# Stepwise mutation of a minibinder against an RsiG-like domain-containing protein

Target sequence: MPDPAELDDLTALSLEDVRARRDACVGEETGLSYLRRMVQGPLDIVRHELARRADGSGPSDLAGLVASLPETLGEQARPAGTGRLVQTLEPTDLDPELVAELGVIASAHRMAAVPEMSDADLTAFAEELRDFEGKVSALRQAAFDVIDALQAEITRRYRTGEASVETLLET

Starting binder sequence: SDDDDVDLSEKEKKMFKLPFIPVYEIILKTGNPEDFEEFLNKYGPKLPPKVIKLLKKLFNYFIGRR

In silico complex, binder last:
């Protein structure tokens, strides 16, 4: 989480440190994008069940609920051509506190109980999921903003000649 | 249509709840297709084919693999 006063310190960091910070933020963003998908899935499932009930269908059972799902999560689940989606999610990419929070909100047992929940309980469940998605989305956007700033500083150094063999030889 | 696989028996529907838990946990914790394949290799011989098909559908829904 960058502090506005700390953003002025980017030019004081070595190129190695700027790159290391950028790479760490890229790992964070990768984990946040995964968590965003992992909350969107349960949210869509709950919304789908509520929509089915609103159309006059009775509550499903768990097998029926899974059978009624589309083949993949919408557009965000499709593979990317340059390996963005196919990149391996590393264990260190995931914030363990966020993973634990999602695991409490959308636990396997809670998801298995979706067919048995009342409409009121499903609506409340969807609200919990939406709130968590908003939190993850905000963190993901903040990570992108930091990555962009670090990339811009790297690009500036190469454009101005500050990033060169000379930097490597200074010590 | 005949390509719909919603004709599970009552026993298969009850059976589905058991493997749903660990497969969903694989999805949440790692989303790793290798962990899912390991689960299927270990427990798949004990599961009805229609249950396995639904577990694959669940995994693909979240992970988007074909």
């Amino acid at each position: 989480m960058p502090d506005p006063a700390e953003l002025d310190d980017l030019t004081a960091l070595s190129l190695e440190d700027v790159r290391a910070r950028r790479d760490a933020c890229v790992g964070e963003e990768t984990g946040l994008s995964y968590l965003r998908r992992m909350v969107q899935g349960p949210l869509d499932i709950v919304r789908h069940e509520l929509a089915r009930r609103a159309d006059g269908s009775g509550p499903s059972d768990l097998a029926g609920l899974v059978a009624s799902l589309p083949e993949t999560l919408g557009e965000q689940a499709r593979p990317a051509g340059t390996g963005r989606l196919v990149q391996t999610l590393e264990p260190t990419d995931l914030d363990p506190e966020l993973v634990a929070e999602l695991g409490v909100i959308a636990s396997a047992h809670r998801m298995a109980a979706v067919p048995e929940m009342s409409d009121a309980d499903l609506t409340a469940f969807a609200e919990e999921l939406r709130d968590f998605e908003g939190k993850v989305s905000a963190l993901r956007q903040a990570a992108f903003d930091v990555i962009d700033a670090l990339q811009a500083e790297i690009t500036r150094r190469y454009r101005t000649g500050e990033a060169s063999v000379e930097t490597l030889l200074e010590t | 249509s005949d390509d719909d696989d919603v004709d599970l028996s009552e026993k298969e529907k009850k059976m589905f709840k058991l493997p749903f838990i660990p497969v969903y946990e694989i999805i949440l914790k790692t989303g790793n297709p290798e962990d899912f394949e390991e689960f299927l290799n270990k427990y798949g011989p004990k599961l009805p084919p229609k249950v396995i098909k639904l577990l694959k559908k669940l995994f693909n829904y979240f992970i988007g693999r074909r």

The target is an RsiG-like domain-containing protein from Acidimicrobiales, possibly a single domain of it, and the site is largely helical and nonpolar. Helix 1 of the 66-residue binder sets Phe16 and Phe20 against target Leu62, and Tyr24 against target Ala108 and Met111. Binder helix 3 runs from target Ala63, Val66 and Ala67 to Gly41, Pro42 and Ile45.

All structures and outcomes described here are computational predictions rather than laboratory measurements. Each step mutates the baseline, meaning the best design so far, and is compared with it.

## Step 1: K29R + L54F + F62L

K29R + L54F + F62L is predicted to bind far more weakly and is discarded. In the starting binder, Leu54 rests on target Ala63 and Ala67, Phe62 covers target Met38, Gly41, Pro42 and Ile45, and Lys29 only grazes the surface. The variant cannot be placed reliably, so its contacts are unknown. Enlarging one helix 3 side chain while reshaping another may spoil the fit.

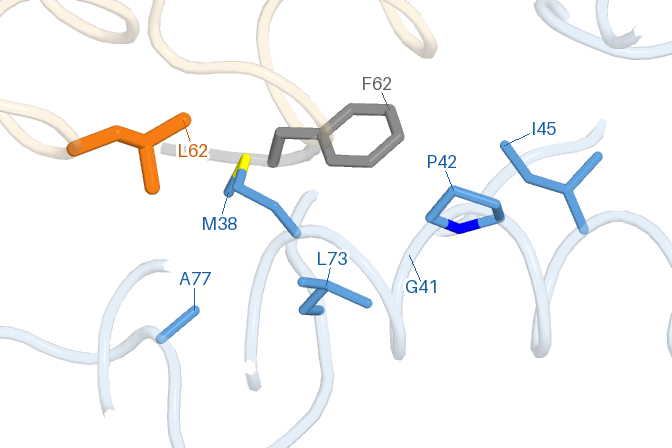
F62L overlaid on the starting pose, with the old side chain in gray, the new one in orange, and target residues including Met38, Pro42 and Ile45 in blue. Dashes in these pictures mark polar contacts in a single prediction; the description keeps to bonds found in a majority of the models.

## Step 2: D3Y + L28M

D3Y + L28M outperforms the starting design in silico and becomes the baseline. Binder Met28 keeps the leucine's contact with target Leu102 and also reaches Met38 and Pro42, plausibly because its longer, flexible chain can span these nonpolar residues. The gain comes although binder Ile27 and Gly31 lose their backbone hydrogen bonds to target Tyr34, and binder Tyr61 leaves target Gly41. Position 3 has no persistent contact before or after, making L28M the likelier contributor, though it is not tested alone.

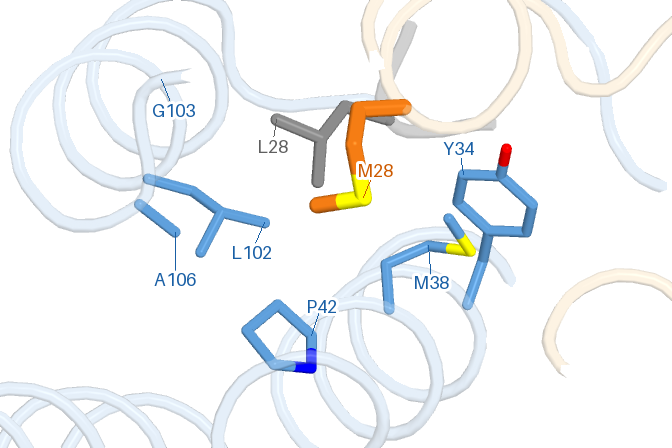
L28M beside target Tyr34, Met38, Pro42 and Leu102.

## Step 3: F16L + F20V

F16L + F20V is predicted to diminish binding sharply, so the baseline stands. Binder Leu16 retains target Leu62 and Ala63 but loses Val66, while binder Val20 retains Leu62 but loses Met111 and Ala112. The binder also shifts, and its Leu58 parts from target Val66. Shrinking both neighboring rings probably leaves too little bulk to fill this hydrophobic patch.

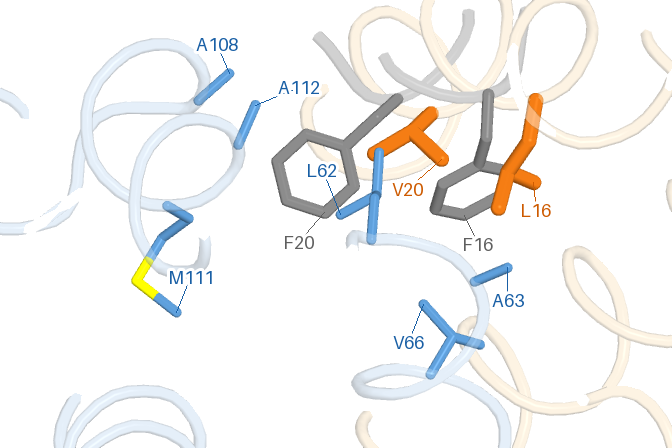
F16L + F20V with target Leu62, Val66, Met111 and Ala112.

## Step 4: I27T + Y61F + F62R

I27T + Y61F + F62R underperforms by a wide margin in silico and is dropped. Baseline Tyr61 lies against target Ile45 and the loop from Leu69 to Leu73, baseline Phe62 covers target Gly41, Pro42 and Ile45, and baseline Ile27 is peripheral. No dependable complex emerges. Placing charged arginine on a nonpolar surface is a plausible cost, but its effect cannot be separated from the others.

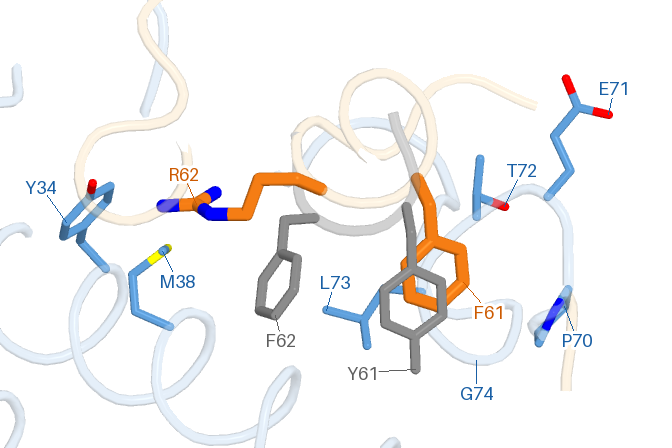
Y61F + F62R overlaid on the baseline pose, near target Tyr34, Met38, Pro70 and Leu73.

## Step 5: F16Y + F20A + F62M

With F16Y + F20A + F62M, the design is predicted to bind much more weakly, and the baseline is kept. All three binder phenylalanines make nonpolar contacts, and the variant's placement is uncertain. Alanine is probably too short to bridge target Leu62, Met111 and Ala112 as binder Phe20 does, and tyrosine adds a hydroxyl that may be costly to bury. Alongside these changes, F62M cannot be judged.

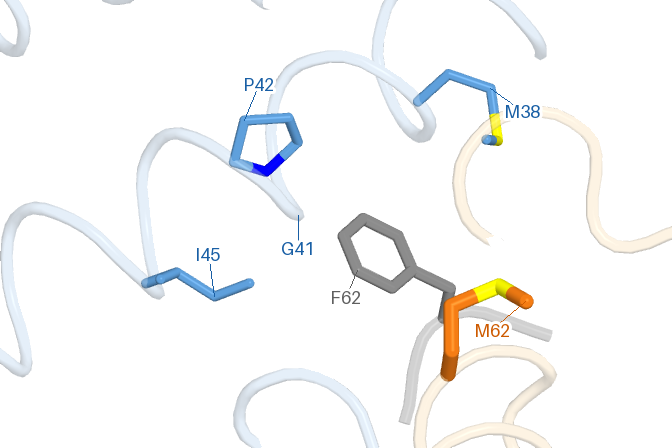
F62M overlaid on the baseline pose, with target Met38, Gly41, Pro42 and Ile45.

## Step 6: K13R + F16L

K13R + F16L performs on a par with the baseline in silico and is not adopted. Binder Lys13 touches target Asp61 and Ala63; arginine keeps Ala63 and forms a salt bridge with Asp61. Binder Leu16 preserves the ring's contacts with target Leu62, Ala63 and Val66, while binder Arg65 and Arg66 gain target Gly41 and Met38, respectively. Position 16 therefore need not be aromatic here. This points to F20V, or the combined shrinkage, in step 3, although Arg13 could be offsetting a cost of Leu16.

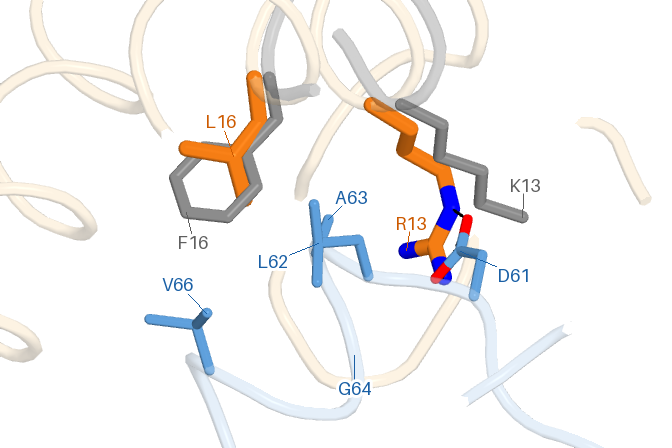
K13R + F16L beside target Asp61, Leu62, Ala63 and Val66.

## Step 7: E25Q + I27S + Y61L

E25Q + I27S + Y61L is predicted to diminish binding greatly and is set aside. In the baseline, Glu25 touches target Ala108, Ile27 brushes target Met38, and Tyr61 lies along the target loop, its backbone hydrogen-bonded to that of target Leu73. The variant has no well-defined binding mode. Leucine could still make a backbone bond, but may lack the broad ring face that positions it.

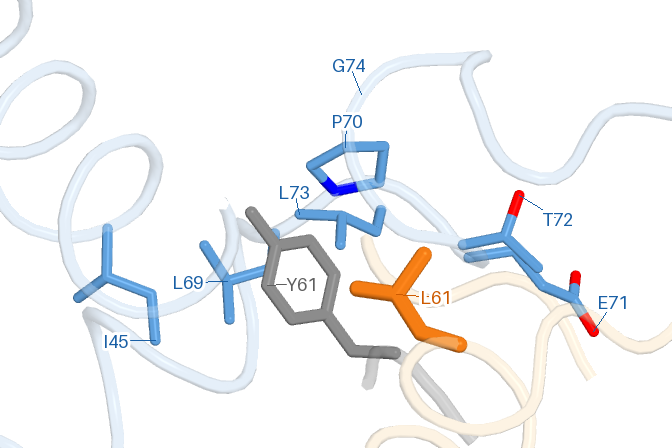
Y61L overlaid on the baseline pose, near target Ile45, Leu69, Pro70 and Leu73.

## Step 8: F16Y + L58R

The pair F16Y + L58R strongly underperforms in silico, leaving the baseline unchanged. Binder Phe16 and Leu58 converge on target Val66 from different helices. No reliable new contacts are available, but both mutations bring polar groups into this hydrophobic cluster, where they would probably shed water without finding a partner.

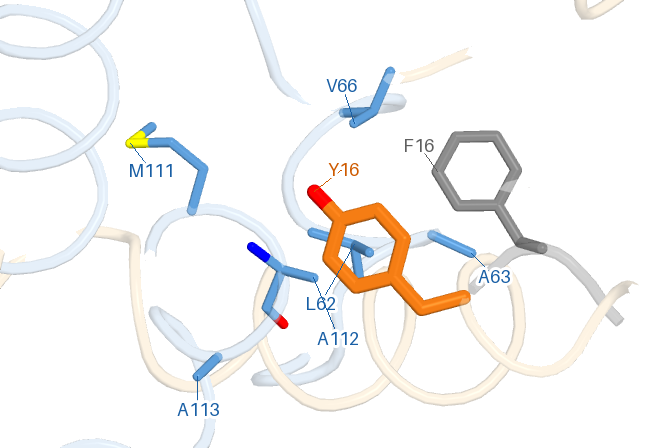
F16Y overlaid on the baseline pose, with target Leu62, Ala63 and Val66.

## Step 9: F16N + K17R + L58M

The F16N + K17R + L58M variant is predicted to bind far more weakly and is not retained. Baseline Lys17 lies against target Leu62 and Ala112 and pairs with Glu116, next to the cluster formed by binder Phe16 and Leu58. The new arrangement is unresolved. Arginine conserves charge and methionine remains nonpolar, so small, polar Asn16 is the leading suspect on chemical grounds.

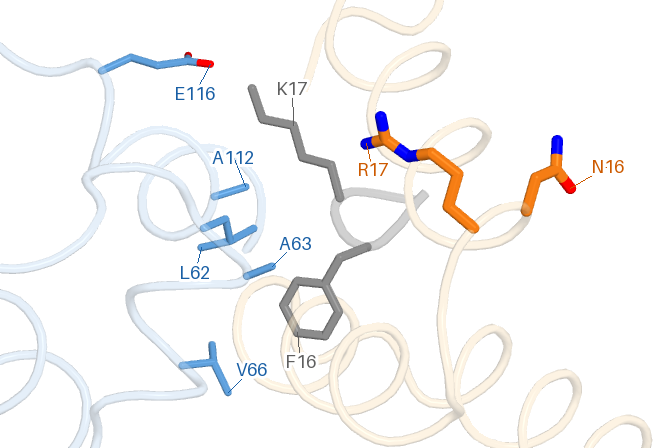
F16N + K17R overlaid on the baseline pose, near target Leu62, Val66, Ala112 and Glu116.

## Step 10: K57V + Y61V

K57V + Y61V is predicted to diminish binding severely, and neither mutation is kept. Binder Lys57 hydrogen-bonds to the backbone of target Ala67 and Leu69, and binder Tyr61 covers the adjoining loop. The variant finds no convincing position. Valine has neither their reach nor a side-chain donor, and its branching near the backbone may also destabilize helix 3.

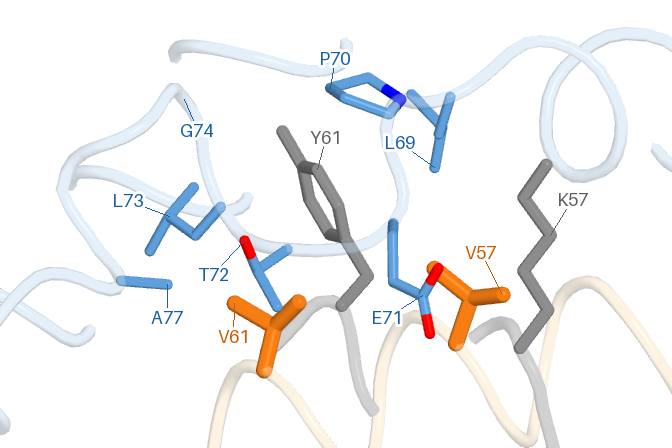
K57V + Y61V overlaid on the baseline pose, beside target Leu69, Pro70, Thr72 and Leu73.

## Step 11: K17W + M28Y + T30V

In silico, K17W + M28Y + T30V underperforms heavily and is rejected. The mutations remove binder Lys17, which forms the salt bridge to target Glu116, and binder Met28, which fits among target Met38, Pro42 and Leu102. Binder Thr30 only skims target Tyr34. With no trustworthy model of the complex, lost charge pairing and crowding by rigid rings both remain possible explanations.

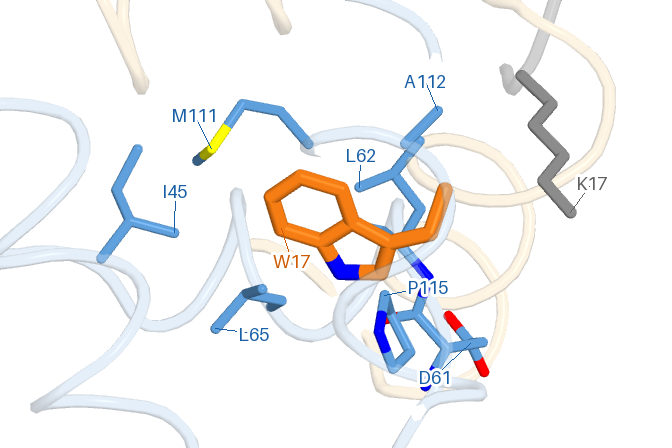
K17W overlaid on the baseline pose, with target Leu62, Met111, Ala112 and Pro115.

## Step 12: F20Q + Y24W

F20Q + Y24W is predicted to bind much more weakly, so the baseline holds. Binder Gln20 keeps target Leu62 but loses Met111 and Ala112, as valine does in step 3. Binder Trp24 retains target Ala108 and Met111 and reaches Ile45, but gives up Ser107 and the tyrosine's hydrogen bond to the Ala106 backbone. Elsewhere, binder Tyr61 leaves target Ile45 and binder Glu25 leaves target Ala108, while binder Val6 gains target Ala67. The new contacts apparently do not repay the lost packing and hydrogen bond.

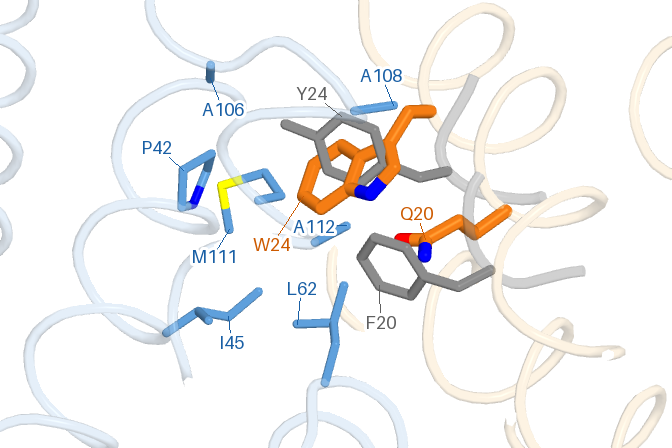
F20Q + Y24W among target Ile45, Leu62, Ala106, Ala108 and Met111.

## Step 13: V6A + I21V + F62M

V6A + I21V + F62M is predicted to boost binding, and all three mutations enter the baseline. Binder Val21 meets target Ala108 and His109 just as isoleucine does, and binder Met62 keeps the phenylalanine's partners, target Gly41, Pro42 and Ile45. Position 6 has no lasting contact in either form. These unchanged contacts do not explain the gain. The result does suggest that the loss in step 5 owes more to F16Y + F20A than to F62M.

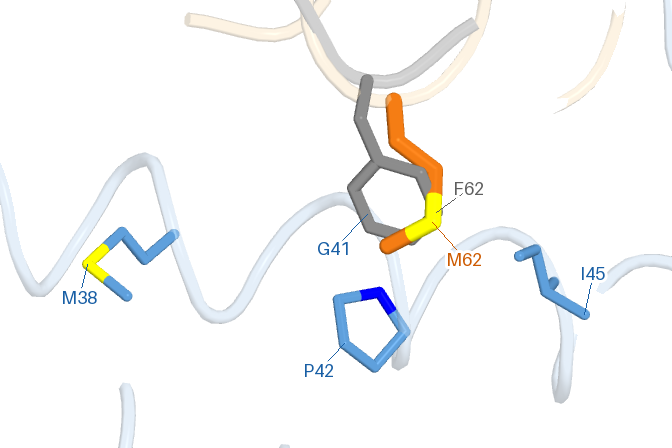
F62M beside target Met38, Gly41, Pro42 and Ile45.

## Step 14: Y24F + L47M

Y24F + L47M is predicted to bind far more weakly than the new baseline and is dropped. Binder Tyr24 hydrogen-bonds to the backbone of target Ala106 and nestles against Ser107, Ala108 and Met111, whereas binder Leu47 sits in a loop with no stable target contact. The variant cannot be positioned with confidence. Phenylalanine keeps the ring but lacks the hydroxyl, which implicates the hydrogen bond, although L47M could affect the binder's fold.

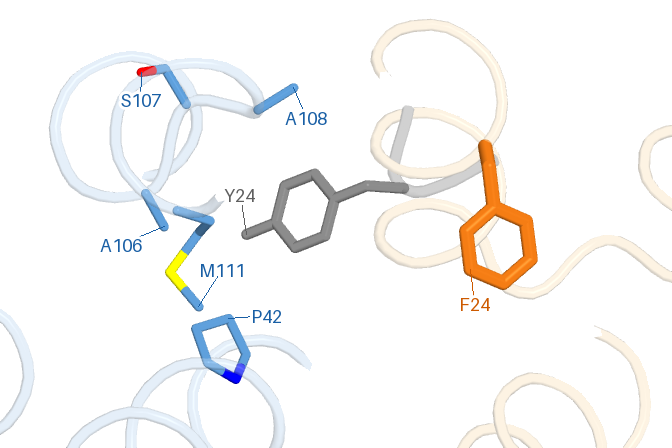
Y24F overlaid on the baseline pose, near target Ala106, Ser107, Ala108 and Met111.

## Step 15: L54Y + L58Y

L54Y + L58Y greatly underperforms in silico, and both leucines stay. Binder Leu54 sits against target Ala63, Val66 and Ala67, and binder Leu58 also meets Val66. The tyrosines' contacts are uncertain. Such short target side chains let a helix approach closely, probably leaving little room for large rings with polar tips, an interpretation that also fits L54F in step 1.

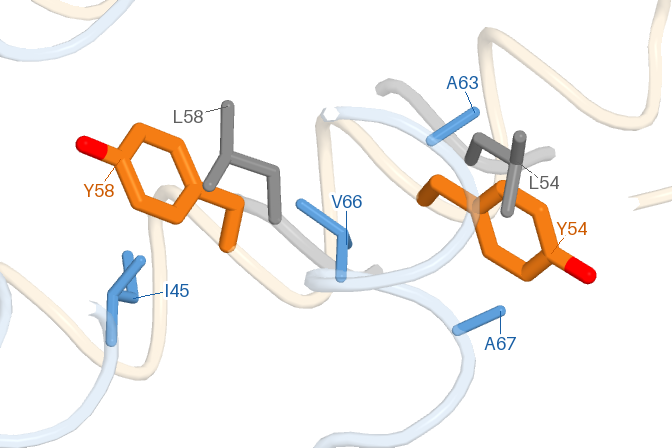
L54Y + L58Y with target Ile45, Ala63, Val66 and Ala67.

## Step 16: F16L + Y24F + E25N

F16L + Y24F + E25N is predicted to diminish binding steeply and is not carried forward. In the baseline, Phe16 covers the patch around target Leu62, while Tyr24 and Glu25 share target Ala108. No credible pose results. Because F16L is tolerated in step 6 and Y24F recurs from step 14, the missing bond to target Ala106 is again suspect, though asparagine may also weaken the helix.

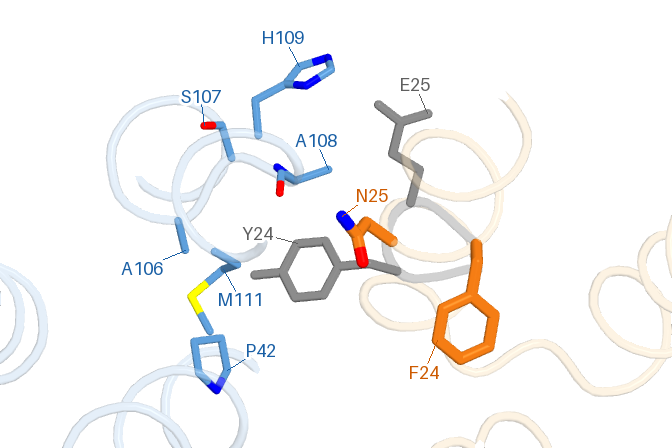
Y24F + E25N overlaid on the baseline pose, beside target Ala106, Ala108, His109 and Met111.

## Step 17: F20M + Y24L + Y61W

With F20M + Y24L + Y61W, the design is predicted to bind much more weakly, and the baseline remains. Binder Phe20 and Tyr24 both contact target Met111, and binder Tyr61 rests on target Ile45, Leu69 and Pro70. The variant's interface is undetermined. Helix 1 loses two rings and a hydroxyl while helix 3 gains bulk, so hydrophobicity alone seems insufficient without matching shape and hydrogen bonding.

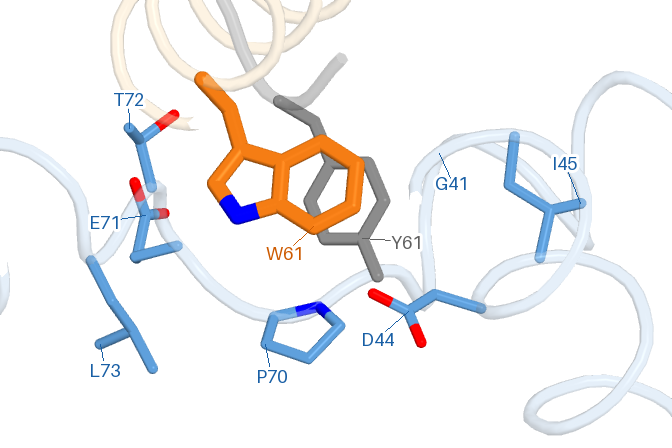
Y61W overlaid on the baseline pose, with target Gly41, Asp44, Ile45 and Pro70.

## The resulting design and the target's preferences

The best design overall comes from step 13. It carries D3Y + V6A + I21V + L28M + F62M and is predicted to bind more tightly than the start, with a confidently modelled interface.

Final binder sequence: SDYDDADLSEKEKKMFKLPFVPVYEIIMKTGNPEDFEEFLNKYGPKLPPKVIKLLKKLFNYMIGRR

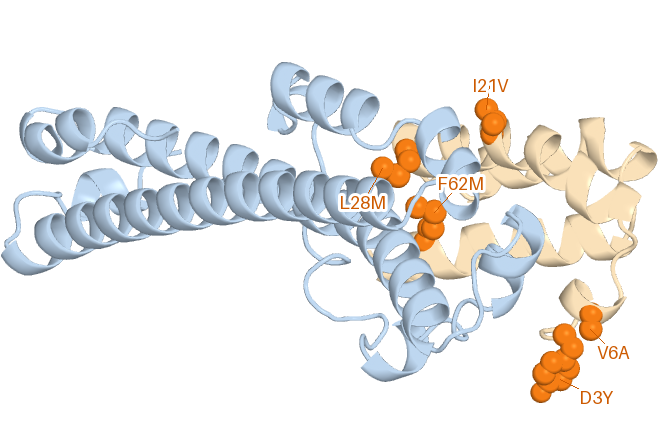
The whole final complex, with the target in pale blue, the binder in pale orange and side chains that differ from the start as orange spheres.

Because mutations are always tested in groups, preferences at single positions are inferences. On binder helix 1, the predictions favor a nonpolar residue at 16 (phenylalanine, or leucine alongside Arg13), Phe20 bridging target Leu62, Met111 and Ala112, and Tyr24 bonded to the target Ala106 backbone. Binder Lys17 supplies a positive charge for target Glu116, valine suffices at 21, and flexible Met28 suits target Pro42 and Leu102.

On binder helix 3, they favor leucines at 54 and 58 around target Val66, Lys57 as a donor to the target backbone, Tyr61 against target Ile45, Leu69 and Pro70, and methionine or phenylalanine at 62. At the edge of the final interface, binder Arg65 pairs with target Asp44, and binder Arg66 hydrogen-bonds to target Tyr34 and Arg37.

The predictions disfavor combinations that put polar or charged groups at binder positions 16, 20, 58 or 62, add bulky rings at 17, 28, 54 or 58, or replace Phe20, Tyr24 or Tyr61, even with a similar residue.